# Reshaping a minibinder against an archaeal cofactor biosynthesis domain

The surface this binder covers is made of two short helical stretches and their neighbouring loops, with exposed proline, methionine and phenylalanine side chains among serines and charged groups. It belongs to a dinitrogenase iron-molybdenum cofactor biosynthesis domain-containing protein from Thermoplasmata, and the sequence may represent just one domain.

Target sequence: MKVCIPCESPGGPDAAIATPFEETGVLDYYDVHPDGMFEHTSQMRNCGEATCSDPVDAIVGRKVEVVIVTSLSPSSLMRFHNEGVKVLVTDNPSVRATLDLLASGKLQELTMDRFAELGNNKR

The binder has 88 residues and meets the target with its first and fourth helices.

Starting design: SKELKKAQDYLDKIADFAYVKYKKGVDKKEIKKELKKMMKEVLEDKKLVKLFKELLKDKWIRKMFKIFKDFVENNFGDEFKEFFEKVA

The two are predicted to dock like this:
């Protein structure tokens, strides 16, 4: 499974996941295997530019299956959905802990319908 | 078209701004002030209003826009109603 985890500098499994997603400076890419093992395959700083102006385009361009976030805007979610990238949500800001949760099948997919439900229930 | 793509990028920017700043814990009064400015710039540009209406013919952009509208009204109040009525 090809996964992107937007995170804080310097990245890697000991980093914190970016909050907010849209202001991420580091994109880490992992191969996650069916047995729960993972490999850190590459890293991109600032989406390959001096500053990261559009992390969605950068991630879509890498053709990953999954991106893992703590939260994101509905526009970012729609754009991932339209490009066939699955968005999973984690409550844990640790990259390593989040990879363990992914391997255990404990991360929930965020869909447009789920996002709409969460927004309407915010009160 | 190139103009429609630029309009979509600006619509996305407005939605991203409000949501991202809210999640960062920026003071709601400051978010509201800038959001009013961005929306006023749209409403004063009749070509951009027409482009937004064209974008909203797309089912997924309409769904995203409704989520954005509900988020704005729930967190910043009803004073943005004119914007949502004129671009829909």

The structures and outcomes here are all computed, so a prediction rather than an assay lies behind each verdict. Every substitution is in the binder, and each trial starts from, and is compared with, the best design so far.

## Trial 1: Y22F, K63E and M64S

Together, Y22F, K63E and M64S are predicted to be highly damaging. On binder helix 4, Met64 normally lies against target Pro74, Ser75 and Met78, while Lys63 forms a salt bridge with target Asp113. Serine removes most of that nonpolar bulk, and glutamate would face a like charge. Binder Tyr22 only grazes target Lys122. The variant cannot be placed reliably on the target, and the blame cannot be divided.

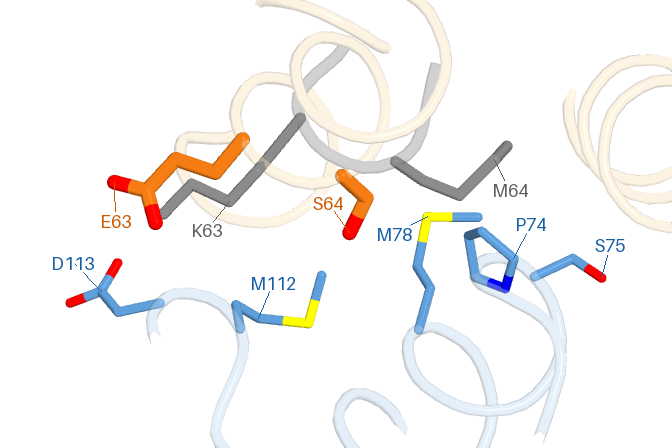
M64S and K63E beside target Pro74, Met78 and Asp113, with old side chains gray, new ones orange and target residues blue. Each close-up shows one of several predicted models, with close polar atoms joined by dashes; the text goes by what most predictions agree on, which may be fewer bonds.

## Trial 2: Y19K, V20A and I61V

The variant with Y19K, V20A and I61V is expected to be a much weaker binder. Beforehand, binder Tyr19 covers target Leu72, Ser73, Pro74 and Phe115, binder Val20 meets target Pro20, Glu22 and Glu23, and binder Ile61 touches target Met78. No convincing complex emerges afterwards, perhaps because all three substitutions give up packing surface.

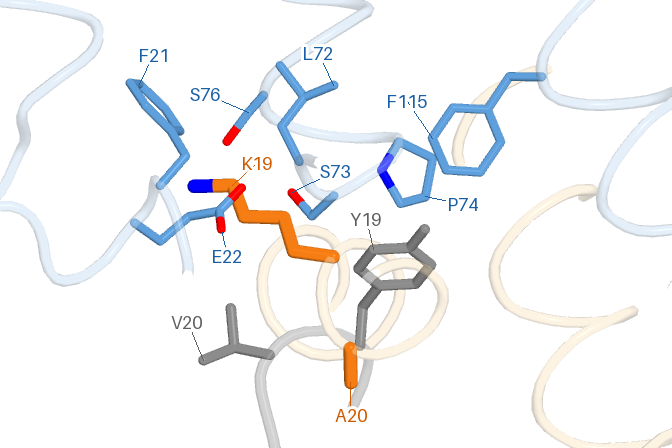
Y19K and V20A, laid onto the earlier design's pose, near target Glu22, Pro74 and Phe115.

## Trial 3: D12N

D12N is predicted to be tolerated but brings no gain, so it is not kept. Binder Asp12 hydrogen bonds to target Ser75, whereas asparagine touches that serine without the bond. This suggests that the bond contributes little.

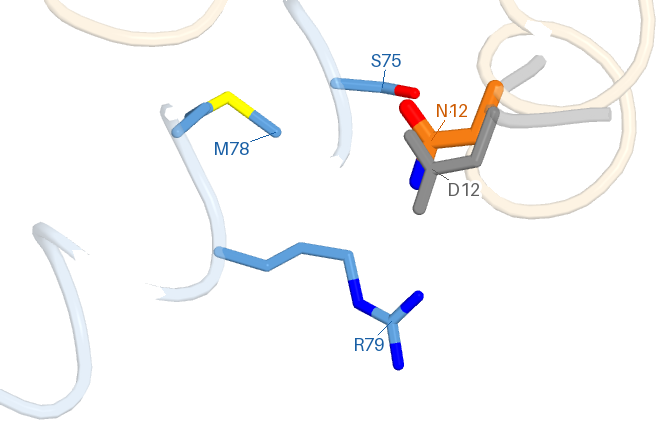
D12N with target Ser75, Met78 and Arg79.

## Trial 4: A15D

A15D is expected to give a stronger binder and is carried forward. The alanine, on binder helix 1, hardly reaches target Ser75. Aspartate rests against target Pro74 and Ser75 and hydrogen bonds to both the serine's backbone and its side chain. A carboxylate plausibly suits this spot because the first turn of a helix offers unpaired backbone amides.

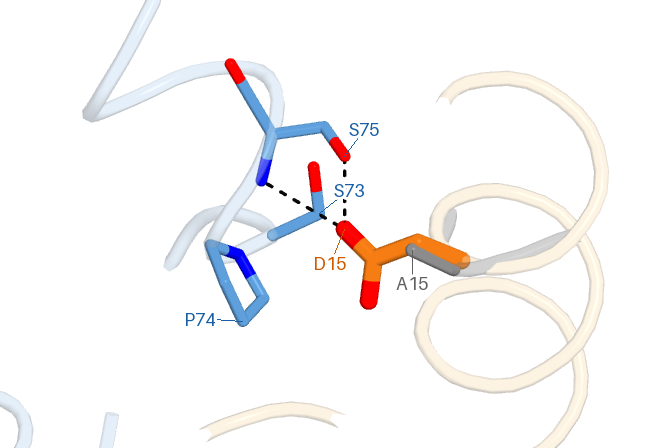
A15D beside target Ser73, Pro74 and Ser75.

## Trial 5: K23Q, K66R and I67Q

Combining K23Q, K66R and I67Q is predicted to be very damaging. Binder Gln23 gains contact with target Pro20, and binder position 66 has no lasting partner either way. Binder Ile67 spans target Pro74, Phe115 and Ala116, but glutamine loses the alanine. A polar amide on this nonpolar patch is the likeliest cause, though it is not tested alone.

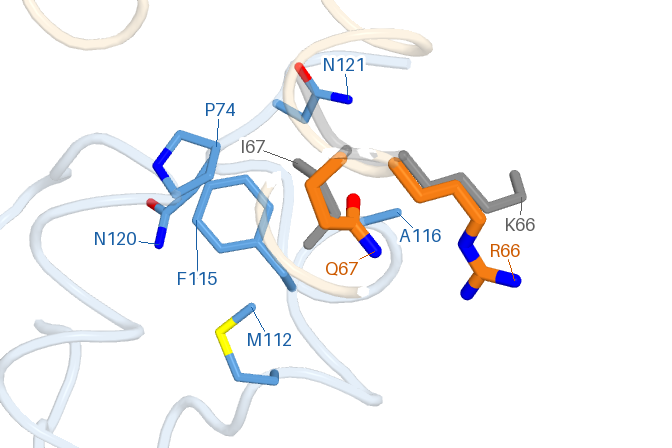
I67Q and K66R near target Pro74, Phe115, Ala116 and Asn120.

## Trial 6: D12Q and K23E

The pair D12Q and K23E is predicted to be advantageous, and both join A15D in the best design so far. Binder Gln12 gives up the hydrogen bond to target Ser75 but stays against it and also reaches target Arg79. Binder Lys23 only brushes target Arg123, whereas glutamate lies on target Thr19 and Pro20 and hydrogen bonds to target Ser71. Either substitution, or both, could supply the gain.

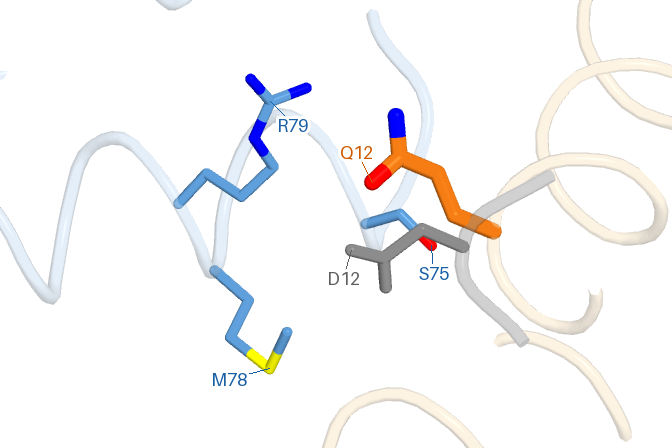
D12Q with target Ser75, Met78 and Arg79.

## Trial 7: F68L

With F68L, the design is expected to be a weaker binder. Binder Phe68 makes only glancing contact with target Pro74, and leucine makes none that persists. The contacts hardly explain the loss; the ring may instead support the binder's own packing.

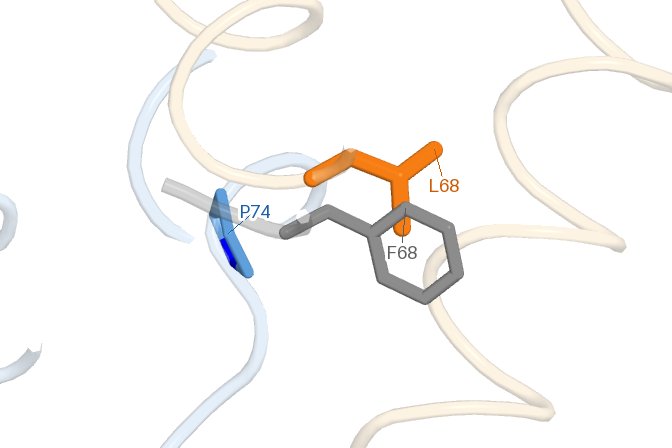
F68L near target Pro74.

## Trial 8: D15N and F68H

D15N with F68H is predicted to be severely damaging. Binder Asn15 still touches target Ser75 but loses both hydrogen bonds and the contact with target Pro74, so the neutral amide seems a poor stand-in for the carboxylate. Binder His68 has no stable target contact, and binder Glu23 slips off target Thr19. Since position 68 is sensitive on its own, both substitutions may contribute.

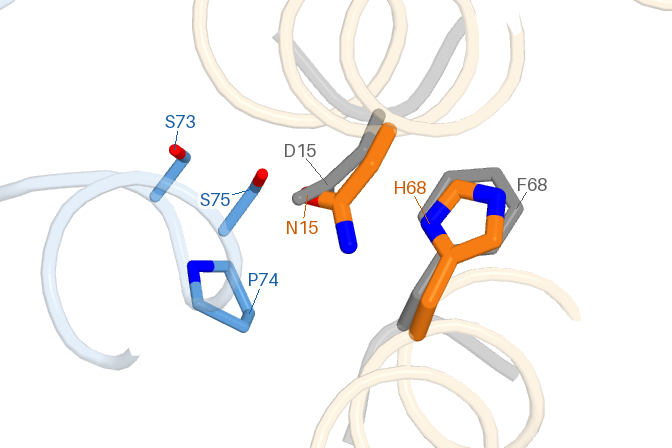
D15N and F68H with target Ser73, Pro74 and Ser75.

## Trial 9: M64S and E73Q

A far weaker binder is expected from M64S and E73Q. Binder Ser64 still touches target Pro74 and Met78 and even adds a hydrogen bond to the proline's backbone, while binder position 73 stays out of steady contact. The probable lesson is that a new hydrogen bond does not repay the loss of methionine's buried bulk.

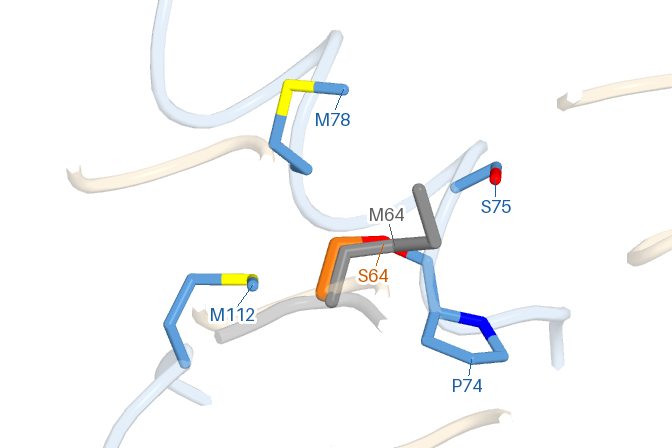
M64S beside target Pro74, Ser75, Met78 and Met112.

## Trial 10: F17Y, K24R and K63L

Together, F17Y, K24R and K63L are predicted to be advantageous, and all three are kept. Binder position 17 has no consistent target contact before or after. Binder Arg24 preserves the lysine's contact with target Pro20 and its salt bridge to target Glu23. Binder Leu63 gives up the salt bridge to target Asp113, stays on target Met112 and adds target Ala116. Wider nonpolar coverage is an attractive explanation, but no substitution is isolated here.

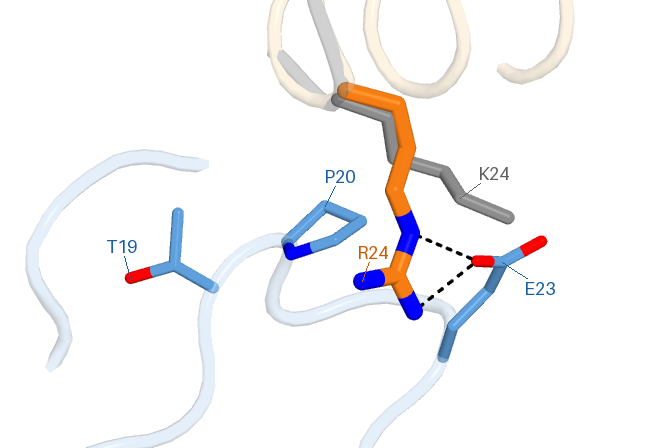
K24R with target Thr19, Pro20 and Glu23.

## Trial 11: R24A and I67Q

R24A plus I67Q is expected to make a much weaker binder, and the variant has no dependable bound arrangement. Alanine cannot form the arginine's salt bridge with target Glu23, and glutamine again replaces the isoleucine that covers target Pro74, Phe115 and Ala116. Both helices probably lose some grip.

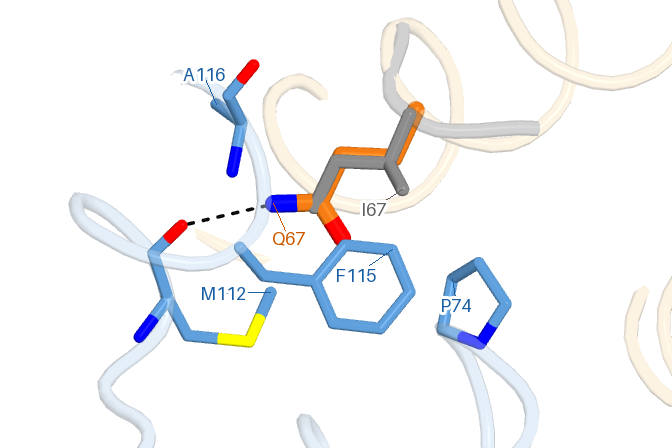
I67Q near target Pro74, Met112, Phe115 and Ala116.

## Trial 12: Y19F, E23D and M64L

Y19F, E23D and M64L are predicted to be highly damaging as a set, conservative as each looks. Binder Phe19 trades target Phe115 for target Lys122. Binder Asp23 leaves target Thr19 but forms a hydrogen bond to target Ser71, which the glutamate no longer makes at this stage, and a salt bridge to target Lys122. Binder Leu64 keeps methionine's partners, while binder Asn74 loses its hydrogen bond to the backbone of target Gly119. These mixed changes point to no single cause.

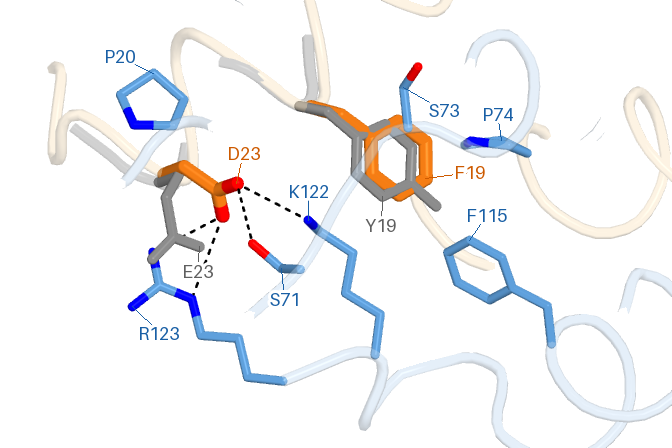
Y19F and E23D among target Pro20, Ser71, Pro74, Phe115 and Lys122.

## Trial 13: D15A, E23F and L63F

The design carrying D15A, E23F and L63F is expected to be a far weaker binder. Its position on the target is uncertain, so only the old contacts guide us. Alanine cannot make the aspartate's hydrogen bonds to target Ser75. The phenylalanines may also fit poorly where binder Glu23 meets target Thr19 and Pro20, and where binder Leu63 meets target Met112 and Ala116.

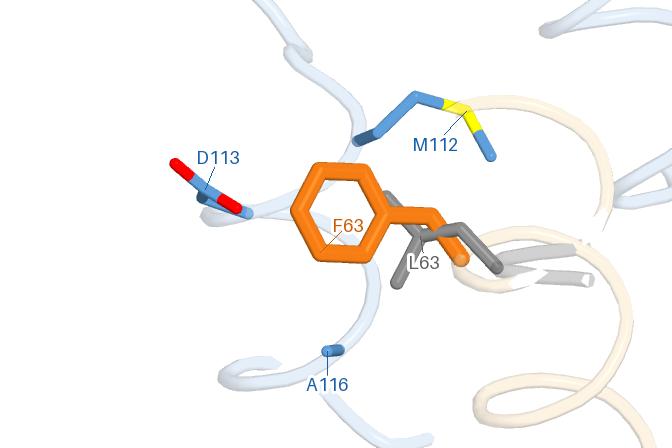
L63F beside target Met112, Asp113 and Ala116.

## Trial 14: Q12D

The reversion Q12D is predicted to be damaging. Aspartate recovers its hydrogen bond to target Ser75 but no longer reaches target Arg79. Because aspartate and asparagine fare alike at this position, glutamine's extra length probably matters more than its neutrality. The result also supports a share for D12Q in the gain of trial 6.

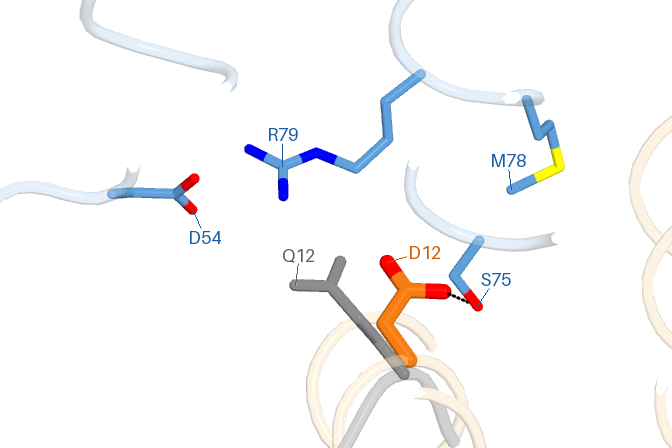
Q12D with target Asp54, Ser75, Met78 and Arg79.

## Trial 15: E23R and I67E

E23R and I67E together are predicted to be severely damaging, and they yield no trustworthy model of the complex. I67E would press a charge against nonpolar target Pro74, Phe115 and Ala116, probably at a high cost in lost hydration. The charge reversal beside target Thr19 and Pro20 may add to the harm.

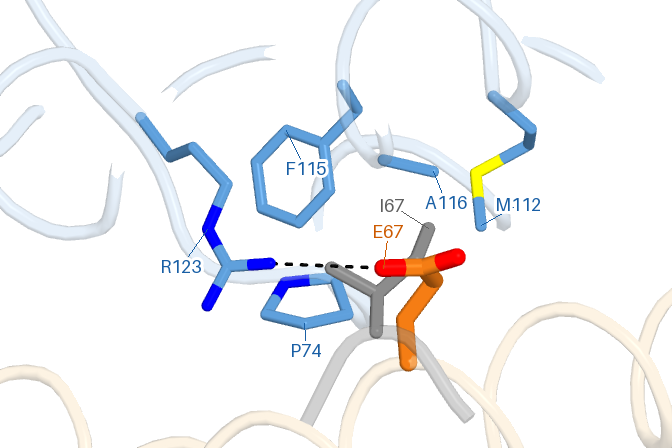
I67E near target Pro74, Phe115, Ala116 and Arg123.

## Trial 16: D70N

D70N is expected to leave binding about the same and is not adopted. Binder Asp70 skims target Ala116, Gly119 and Asn120, and asparagine gains a hydrogen bond to the last of these. At the rim of an interface, such a bond may do little more than replace one to water.

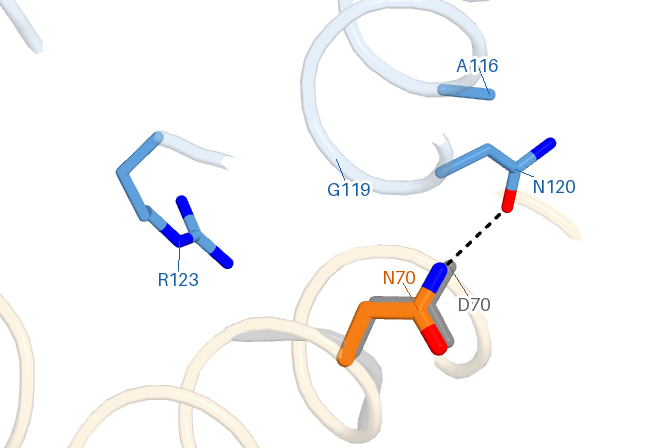
D70N with target Ala116, Gly119 and Asn120.

## Trial 17: D70T

D70T is predicted to be tolerated, without benefit, so the aspartate stays. Threonine replaces its faint contacts by settling against target Gly119. With three different side chains performing alike, this binder position appears to carry little of the interface.

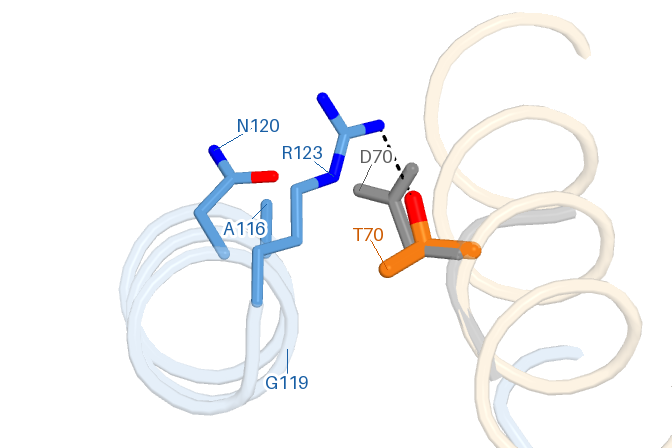
D70T with target Ala116, Gly119 and Asn120.

## Trial 18: M64I

M64I is expected to produce a much weaker binder, one that cannot be placed on the target with confidence. Isoleucine is hydrophobic and similar in size to methionine, so shape is the likely issue. A flexible, unbranched chain may fit against target Pro74, Ser75 and Met78 in a way that a branched one cannot.

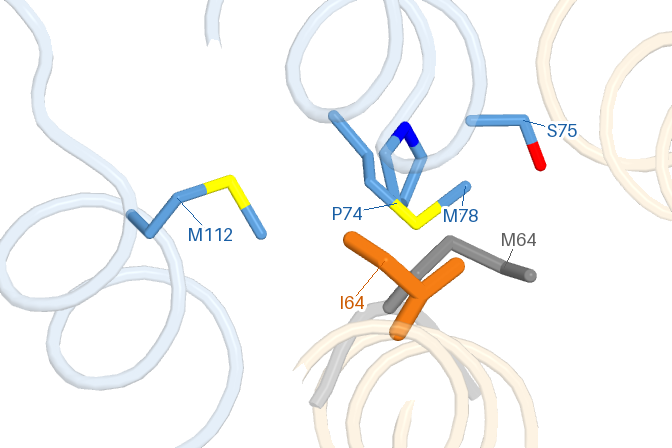
M64I beside target Pro74, Ser75, Met78 and Met112.

## The design with D12Q, A15D, F17Y, K23E, K24R and K63L

The best design overall comes from trial 10. It is expected to be a much stronger binder than the starting design, and its interface is predicted with confidence.

Final design: SKELKKAQDYLQKIDDYAYVKYERGVDKKEIKKELKKMMKEVLEDKKLVKLFKELLKDKWIRLMFKIFKDFVENNFGDEFKEFFEKVA

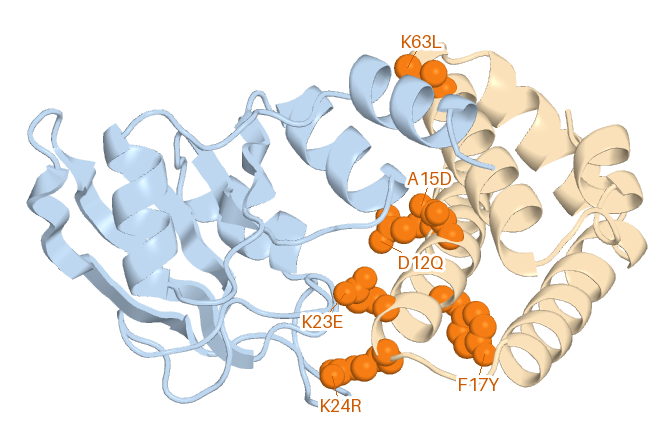
The whole final complex, with the target pale blue, the binder pale orange and the side chains that differ from the start as orange spheres.

## What this target wants from a binder

The predictions favor a nonpolar face on binder helix 4 over target Pro74, Met78, Met112, Phe115 and Ala116. In the binder, methionine at 64 has the clearest support, and phenylalanine is preferred to leucine at 68. Binder Ile67 and Leu63 are supported only by combined substitutions, while Trp60 and Ile61 complete the face without being tested alone.

On binder helix 1, the predictions favor aspartate at 15 to hydrogen bond with target Ser75, and glutamine at 12 to reach target Arg79. With less direct evidence, they also favor binder Tyr19 on target Pro74 and Phe115, binder Val20 and Glu23 around target Pro20, and a positive side chain at binder position 24 opposite target Glu23.

The choices to avoid appear to be small or branched side chains at binder position 64, polar or charged ones at 67, and loss of the carboxylate at 15. Extra contacts at the rim, as at binder position 70, bring no predicted benefit.